# Changing a nanobody's interface with a bacterial CopG domain protein

The target was a bacterial ribbon-helix-helix protein containing a CopG domain, and the binder was a nanobody (VHH).

Target sequence: MKKEELIASRVPPDLAADLRRLEEVEHLDRSTAVRRLLYSGIREWKLEHAGKLYRENRITLARAAEDAGVPVREMMEYMKREKIPVQYDLEDFEHDLKGIYGRLGTKSSAS

Starting nanobody: QVQLVESGGGLVQAGGSLRLSCAASGYTNSLIIEGWFRQAPGKEREGVAAMIIAYGPLLYADSVKGRFTISRDKGKNTVYLQMDSLKPEDTATYYCAAQGPDDSGEFEFQWGQGTQVTVSS

Structure prediction before any mutation:
Amino acid sequence: MKKEELIASRVPPDLAADLRRLEEVEHLDRSTAVRRLLYSGIREWKLEHAGKLYRENRITLARAAEDAGVPVREMMEYMKREKIPVQYDLEDFEHDLKGIYGRLGTKSSAS
Amino acid sequence: QVQLVESGGGLVQAGGSLRLSCAASGYTNSLIIEGWFRQAPGKEREGVAAMIIAYGPLLYADSVKGRFTISRDKGKNTVYLQMDSLKPEDTATYYCAAQGPDDSGEFEFQWGQGTQVTVSS
Repeated sequence: MKKEELIASRVPPDLAADLRRLEEVEHLDRSTAVRRLLYSGIREWKLEHAGKLYRENRITLARAAEDAGVPVREMMEYMKREKIPVQYDLEDFEHDLKGIYGRLGTKSSAS
Repeated sequence: QVQLVESGGGLVQAGGSLRLSCAASGYTNSLIIEGWFRQAPGKEREGVAAMIIAYGPLLYADSVKGRFTISRDKGKNTVYLQMDSLKPEDTATYYCAAQGPDDSGEFEFQWGQGTQVTVSS
């Protein structure tokens, strides 16, 4: 079983007010609201970070999906939305057919 | 697992047209790339056309650009290869190939049984 960790931070008054509004509108206690926001924010950061590394040709598509914690198809939809250029050509396709993994990383170690 | 079934091959005169179909079944939501390759007797496999399922440019071999068109019907999980202006050198067994997980969950290309295309002069 994982042990919970305490995370604490002081926040500016305007952020605190926004958080209280979110709690009231969504009918959430403080702890639940904060955890929800952290999960959502970290998920978005993971997608953005993996997409940046992919755009910079530093990781493959399969690695990007693994790093973001999403299925490859979801990572591809993110990249389409963000207009991240595809790095795959017919040579990559032919290479993959011969059992050698291509630049796109569609053959992944993320299993 | 994904299963791929090619159809639409046959005998056609030079200059003619054929449309190949590749029906995919199984867990097709995990497919990333779908495409076509061909192999004539005594020759190596040759990539013909490919597409990235979610998005991306359509890819064509130089020898078929302007003559062949790959397309996809998402509602039917079917990929097509429209082959126009066929030449005798297009004669080959055509295979549909897709990248997806095998039975062990590893990502490998899988392909079907092939469909024969014969172009007579």

The site on the target spanned helices bearing Val72 to Lys80 and Leu90 to Leu97, the loop between them, and nearby residues such as Leu104. Numbering is sequential along each chain and follows no antibody scheme.

All structures and effects on binding here came from a prediction model and are presumably reasonable estimates, but none was measured. Each design was built on the current lead and compared with it. The first lead was the starting nanobody, which could not be placed reliably on the target.

## Val52, Glu55, Lys57 and Tyr109

The first design had valine in place of Ile52, glutamate in place of Tyr55 and lysine in place of Pro57 in CDR2, plus tyrosine in place of Phe109 in CDR3. It ranked worse and was dropped. Neither it nor its parent had a dependable binding mode, so contacts could not explain the difference.

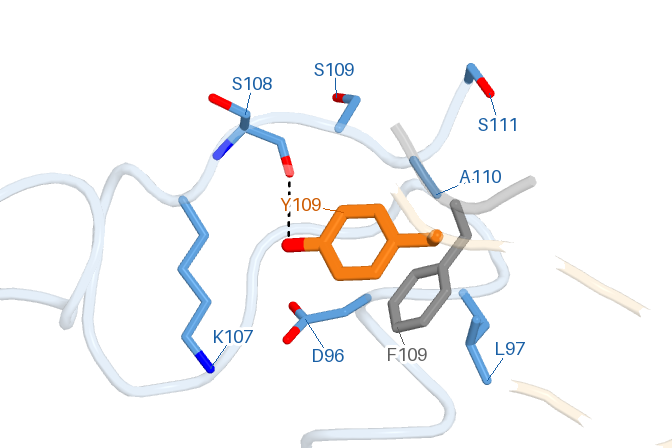
Tyrosine in place of Phe109 near target Asp96 and Leu97, with the old side chain gray, the new one orange and target residues blue. Here and below, any dashes link polar atoms that lie close in one sampled model; some don't hold up in repeat predictions, and the text doesn't count them.

## Asp30, Tyr54, Gln101 and Leu107

With aspartate in place of Ser30 (CDR1), tyrosine in place of Ala54 (CDR2), and glutamine in place of Pro101 and leucine in place of Phe107 (CDR3), predicted binding was stronger. All four changes were carried forward.

The nanobody now had a defined position. Asp30 formed a salt bridge with target Arg73, while Tyr54 lay against Arg73 and Met76. Gln101 touched target Val72 and hydrogen-bonded to its backbone, and Leu107 met target Thr106. Pairing a charge and covering greasy helix surface both plausibly helped, though no single change could be credited.

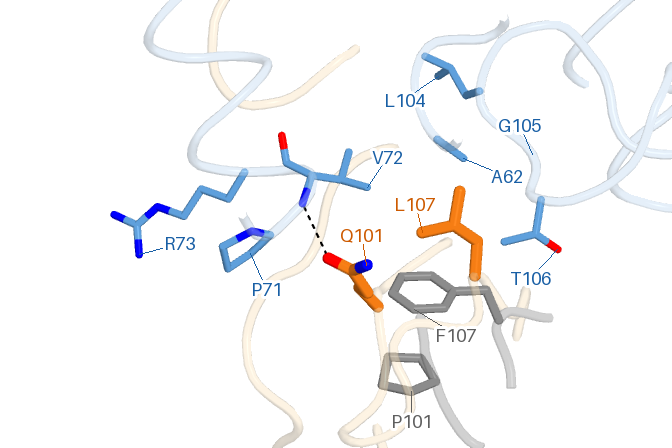
Leucine in place of Phe107 and glutamine in place of Pro101, with target Val72, Arg73, Leu104 and Thr106.

## Tyr35 and Ile55

Tyrosine in place of Gly35 (CDR1), with isoleucine in place of Tyr55, ranked far worse, and the lead was kept. Gly35 had grazed target Phe93. Tyr55 had rested against target Met79, Lys80, Ile84 and Val86, and hydrogen-bonded to the Ile84 backbone. The model could no longer place the binder, perhaps because a ring crowded position 35 or because isoleucine lacked tyrosine's reach and hydroxyl.

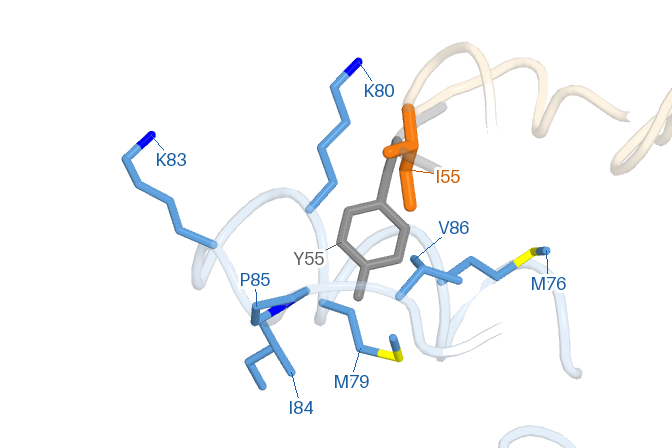
Isoleucine in place of Tyr55, with target Met79, Lys80, Ile84 and Val86.

## Glu30, Asn54, His55 and Pro106

Next came glutamate in place of Asp30, asparagine in place of Tyr54, histidine in place of Tyr55 and proline in place of Glu106 (CDR3). Predicted binding was much weaker, and no reliable complex emerged. Glu106 had made no lasting contact, and Glu30 kept the charge that had paired with target Arg73. Suspicion therefore fell on exchanging both tyrosines for smaller, more polar residues, although proline could also have distorted CDR3.

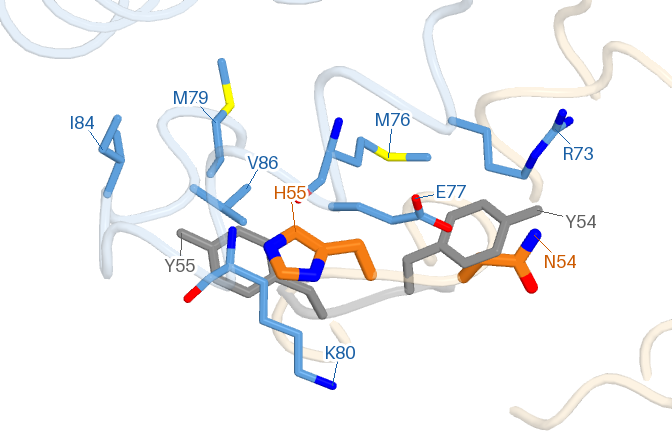
Histidine in place of Tyr55 and asparagine in place of Tyr54, with target Arg73, Met76, Lys80 and Ile84.

## Ser35 and Gln106

A design with serine in place of Gly35 and glutamine in place of Glu106 ranked far worse and lost its defined position. The old contacts, only Gly35's light touch on target Phe93, explained little. Position 35 may have had no room for even a small side chain, but the lost charge at 106 could also have mattered.

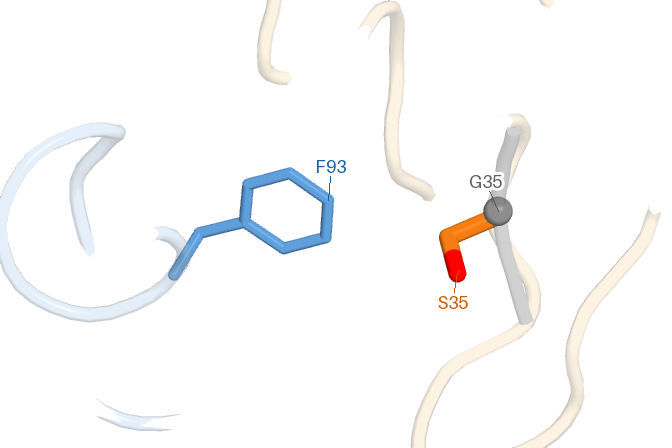
Serine in place of Gly35, beside target Phe93.

## Gly50, Ser54, Ile107 and Leu109

Glycine in place of Ala50 (CDR2), serine in place of Tyr54, isoleucine in place of Leu107 and leucine in place of Phe109 made predicted binding far weaker. In the lead, Ala50 had touched target Phe93, and Phe109 had covered target Phe93, Asp96 and Leu97. Together with Tyr54, side chains shrank against both helices at once, which may be why the placement became uncertain.

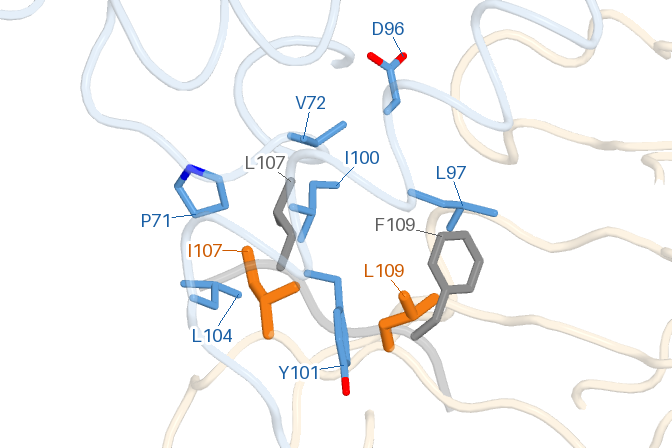
Leucine in place of Phe109 and isoleucine in place of Leu107, with target Asp96, Leu97, Ile100 and Leu104.

## Gly30, Val33, Phe55 and Glu101

This design carried glycine in place of Asp30, valine in place of Ile33 (CDR1), phenylalanine in place of Tyr55 and glutamate in place of Gln101. It ranked worse and was set aside.

The complex persisted, so the losses could be traced. Gly30 gave up the salt bridge to target Arg73. Phe55 touched target Met76, Lys80 and Val86 but lost Met79 and Ile84, including the backbone hydrogen bond, as expected without a hydroxyl. Binder Ile52 also left target Met76. Val33 still met target Tyr88, Phe93 and Leu104, and Glu101 kept the bond to target Val72, making positions 30 and 55 the likelier causes.

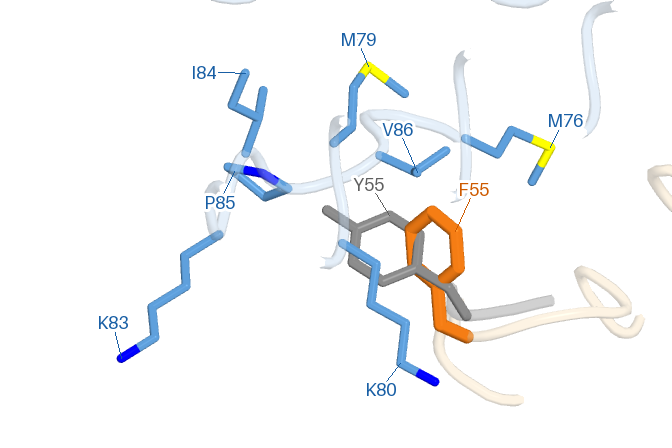
Phenylalanine in place of Tyr55, with target Met76, Lys80, Ile84 and Val86.

## Gly108 and Ser109

In CDR3, glycine in place of Glu108 and serine in place of Phe109 strengthened predicted binding, and this design became the current lead.

Position 108 had no persistent contact before or after. Ser109 kept only target Leu97 among the phenylalanine's partners, but framework Phe37 now reached target Phe93 and Glu94, and binder Gln99 reached target Asp96. Binder Ile32 lost target Met76, and binder Ala97 lost Phe93. Removing a bulky ring, with a flexible glycine beside it, may have let the target helix settle against the framework.

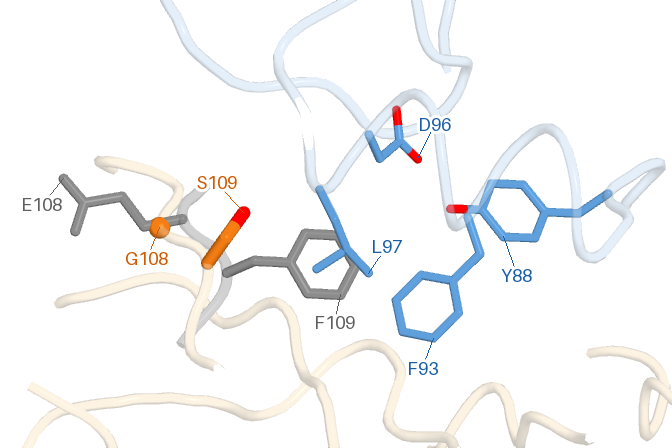
Serine in place of Phe109 and glycine in place of Glu108, with target Phe93, Asp96 and Leu97.

## Asp56 and Gln107

Aspartate in place of Gly56 (CDR2) and glutamine in place of Leu107 gave a far worse ranking, so neither was kept. Gly56 had skimmed target Val86, whereas Asp56 formed a salt bridge with target Lys80, and binder Ile32 regained Met76. However, Tyr54, Tyr55 and Pro57 lost target Met76, Ile84 and Val86, respectively. Leu107 had lain along target Leu104 to Thr106, while polar Gln107 only brushed target Ala62 and Leu104. An exposed salt bridge apparently could not repay the lost packing.

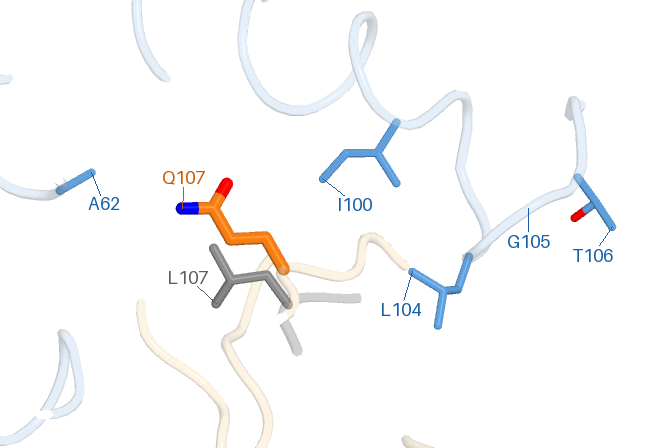
Glutamine in place of Leu107, with target Ala62, Leu104, Gly105 and Thr106.

## Met33, Asp34, Val50 and Ala55

Predicted binding was far weaker with methionine in place of Ile33, aspartate in place of Glu34 (CDR1), valine in place of Ala50 and alanine in place of Tyr55. No trustworthy placement remained. The original residues at 33, 34 and 50 had all bordered target Phe93, so reshaping them may have spoiled that fit. Ala55 also removed the ring and hydroxyl that had engaged the target around Ile84.

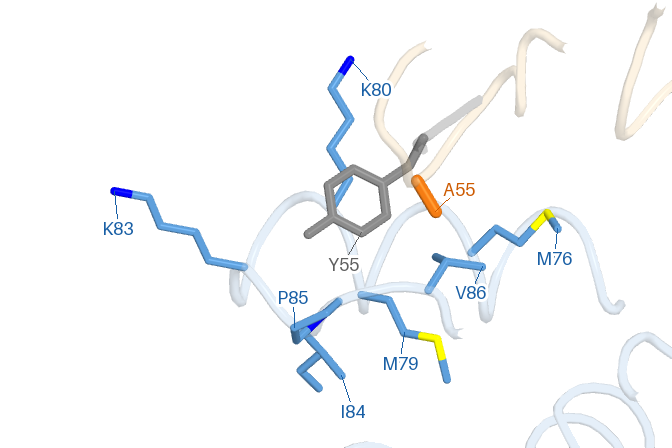
Alanine in place of Tyr55, with target Met79, Lys80, Ile84 and Val86.

## Thr35 and Ala107

Threonine in place of Gly35, paired with alanine in place of Leu107, ranked much worse and left the binding mode unresolved. Threonine added a branched side chain beside target Phe93, while alanine removed most of the one that had met target Leu104 to Thr106. Either crowding or lost coverage could have been responsible.

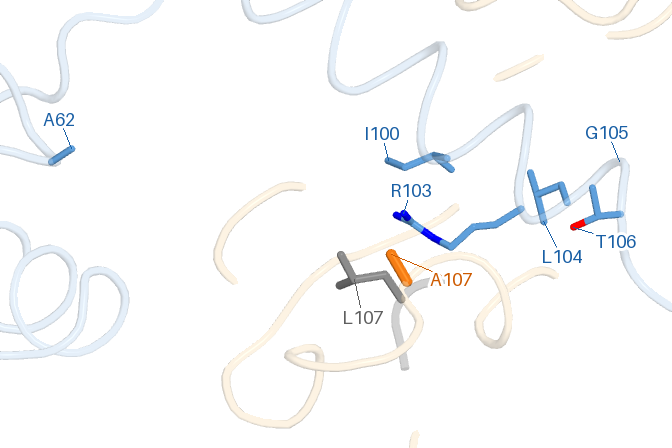
Alanine in place of Leu107, with target Leu104, Gly105 and Thr106.

## Leu32 and Lys57

With leucine in place of Ile32 (CDR1) and lysine in place of Pro57, the design ranked better and took over as the current lead.

Ile32 had touched target Val72 and Leu104. Leu32, which branches farther from the backbone, lay along the helix at Val72, Arg73 and Met76. Lys57 exchanged proline's packing against target Val86 for a hydrogen bond to its backbone, and Tyr54 gained target Glu77. Either change could have driven the gain. Lys57 had also appeared in the first design, so its value could not be judged apart from its companions.

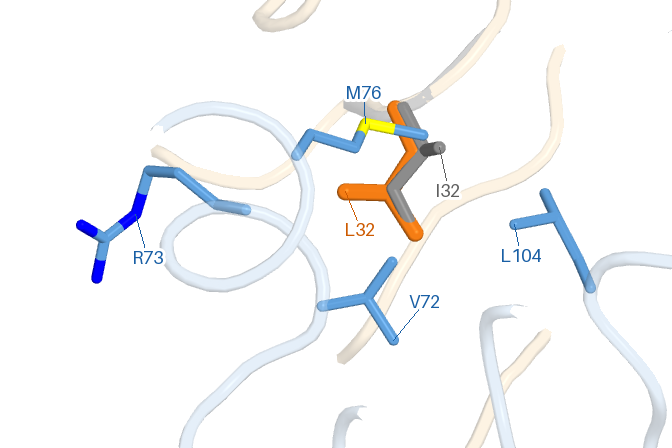
Leucine in place of Ile32, with target Val72, Arg73, Met76 and Leu104.

## Leu35 and Thr109

Leucine in place of Gly35 and threonine in place of Ser109 left predicted binding much weaker, without a credible complex. Ser109 had touched target Leu97 and hydrogen-bonded to its backbone. Threonine retained a hydroxyl, so bulk at 35 beside target Phe93 seemed the likelier problem, though the extra methyl at 109 was not tested alone.

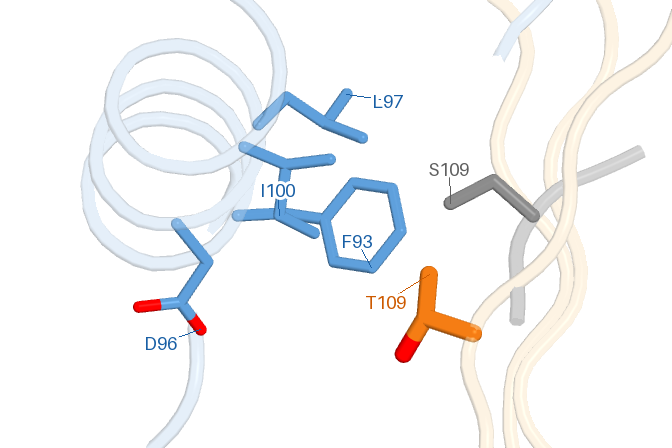
Threonine in place of Ser109, with target Phe93, Asp96 and Leu97.

## Trp35 and Tyr59

The combination of tryptophan in place of Gly35 and tyrosine in place of Leu59 (CDR2) ranked far worse. Leu59 had nestled against target Tyr88, Asp89 and Leu90, next to the Phe93 that Gly35 grazed. Large rings may have overfilled this area, and the model no longer settled on a position.

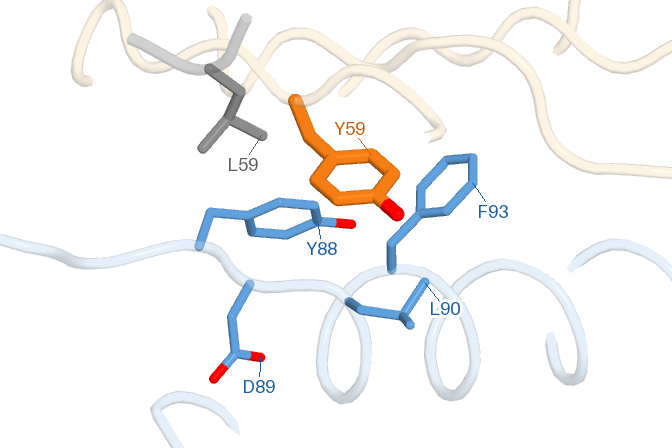
Tyrosine in place of Leu59, with target Tyr88, Asp89, Leu90 and Phe93.

## Val30 and Arg54

When the binder had valine in place of Asp30 and arginine in place of Tyr54, predicted binding became far weaker and the placement unreliable. Asp30 had paired with target Arg73, and Tyr54 had covered Arg73, Met76 and Glu77. The changes removed a negative partner for Arg73 and put a positive charge beside it, a plausible mismatch despite the nearby Glu77.

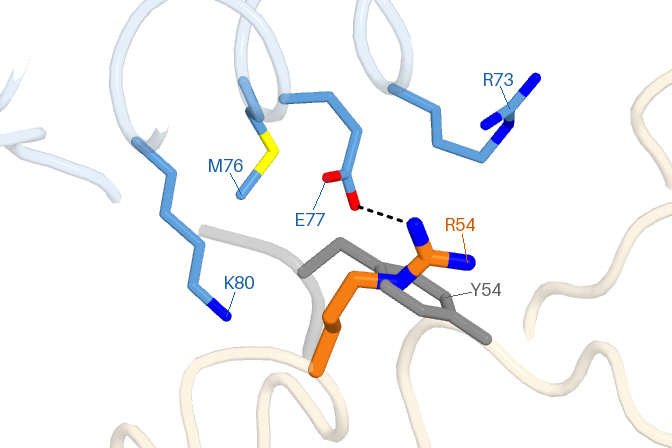
Arginine in place of Tyr54, with target Arg73, Met76, Glu77 and Lys80.

## Asn101 and Ser106

Asparagine in place of Gln101 and serine in place of Glu106 ranked far worse, and the lead stood. Asn101 touched target Pro71 but lost Val72 and its backbone hydrogen bond, probably because it was one carbon shorter. Position 106 still made no stable contact.

The effects spread. Asp30 lay less closely against target Arg73, and Tyr55 lost target Met79 and the Ile84 hydrogen bond. New contacts from Tyr55 to target Met76 and from Gln99 to the target Asp96 backbone evidently did not compensate.

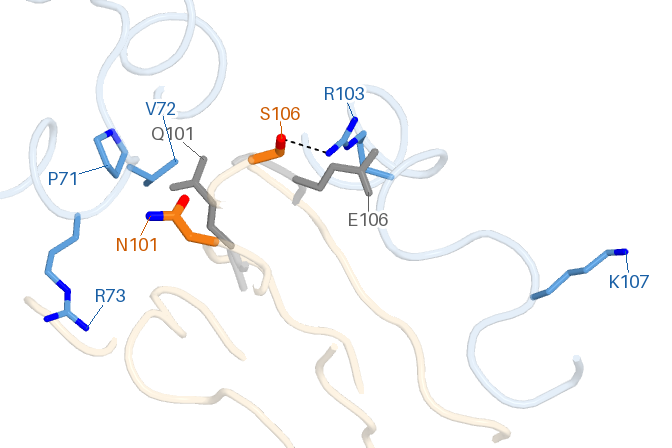
Asparagine in place of Gln101 and serine in place of Glu106, with target Pro71, Val72 and Arg73.

## Tyr50 and Ile54

Tyrosine in place of Ala50, alongside isoleucine in place of Tyr54, gave much weaker predicted binding and no well-defined complex. The ring at 50 may have collided with target Phe93, where a methyl had fitted. Isoleucine, though hydrophobic, lacked the broad face that Tyr54 had laid across target Arg73, Met76 and Glu77.

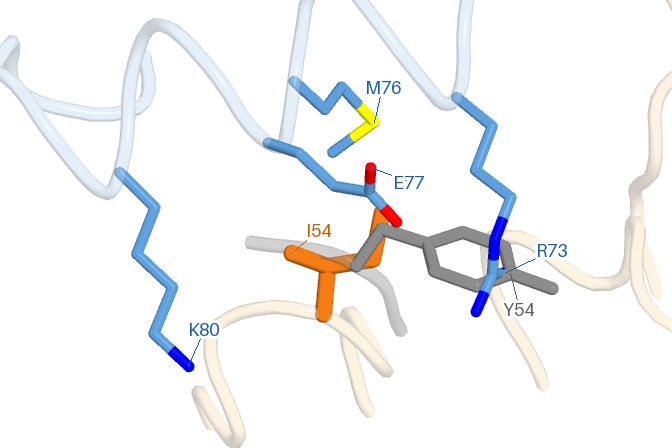
Isoleucine in place of Tyr54, with target Arg73, Met76 and Glu77.

## Leu52 and Ile59

Leucine in place of Ile52 and isoleucine in place of Leu59 left the ranking essentially unchanged, and the lead was retained. Leu52 kept target Tyr88 and traded Met76 for Val86, while Ile59 kept target Tyr88, Asp89 and Leu90. Tyr55 gained a hydrogen bond to the target Val86 backbone. Both positions seemed to accept either branched isomer.

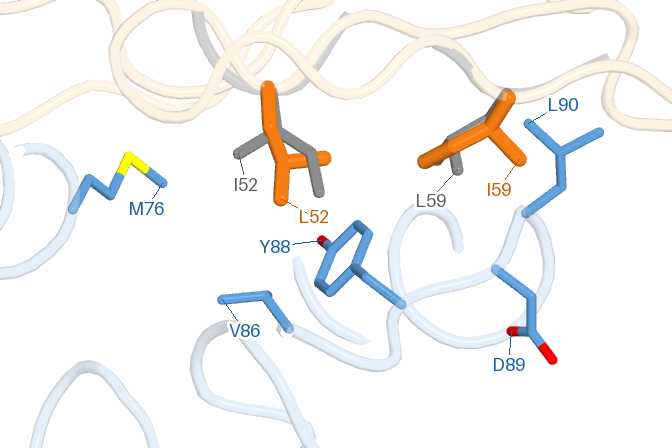
Isoleucine in place of Leu59 and leucine in place of Ile52, with target Met76, Val86, Tyr88 and Leu90.

## What this target wants from a binder

The best design carried Asp30, Leu32, Tyr54, Lys57, Gln101, Leu107, Gly108 and Ser109. It ranked far better than the start, and its predicted interface was moderately confident.

Final nanobody: QVQLVESGGGLVQAGGSLRLSCAASGYTNDLLIEGWFRQAPGKEREGVAAMIIYYGKLLYADSVKGRFTISRDKGKNTVYLQMDSLKPEDTATYYCAAQGQDDSGELGSQWGQGTQVTVSS

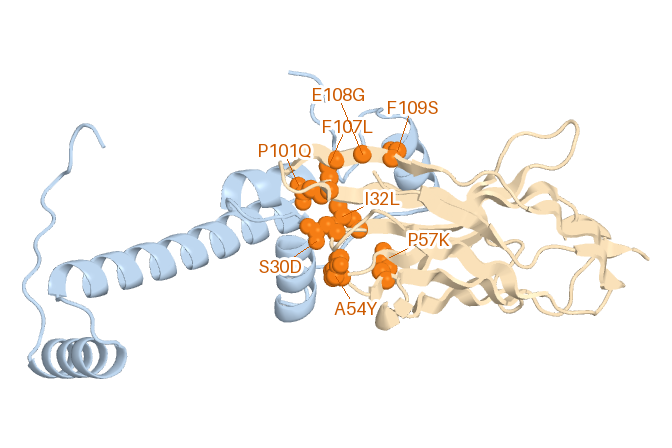
The whole final complex, with the target pale blue, the binder pale orange and side chains that differ from the start as orange spheres.

Because changes came in groups, individual preferences remain inferences. Along the first helix, the predictions favor aspartate at binder position 30 opposite target Arg73, leucine at 32 and tyrosine at 54 over target Met76, and glutamine at 101 to reach the target Val72 backbone. At the loop, they favor Tyr55 and Lys57 bonding to the backbone of target Ile84 and Val86, with branched hydrophobic residues at 52 and 59 beside target Tyr88.

Around target Phe93 and Leu97, they favor a close fit from Ile33, Ala50 and framework Phe37 and Trp111, with small Gly108 and Ser109 in CDR3. Leucine at 107 suits target Leu104.

The predictions argue against adding a side chain at Gly35, replacing Ala50 or either tyrosine at 54 and 55, shortening Gln101, or gaining a salt bridge at the expense of hydrophobic packing.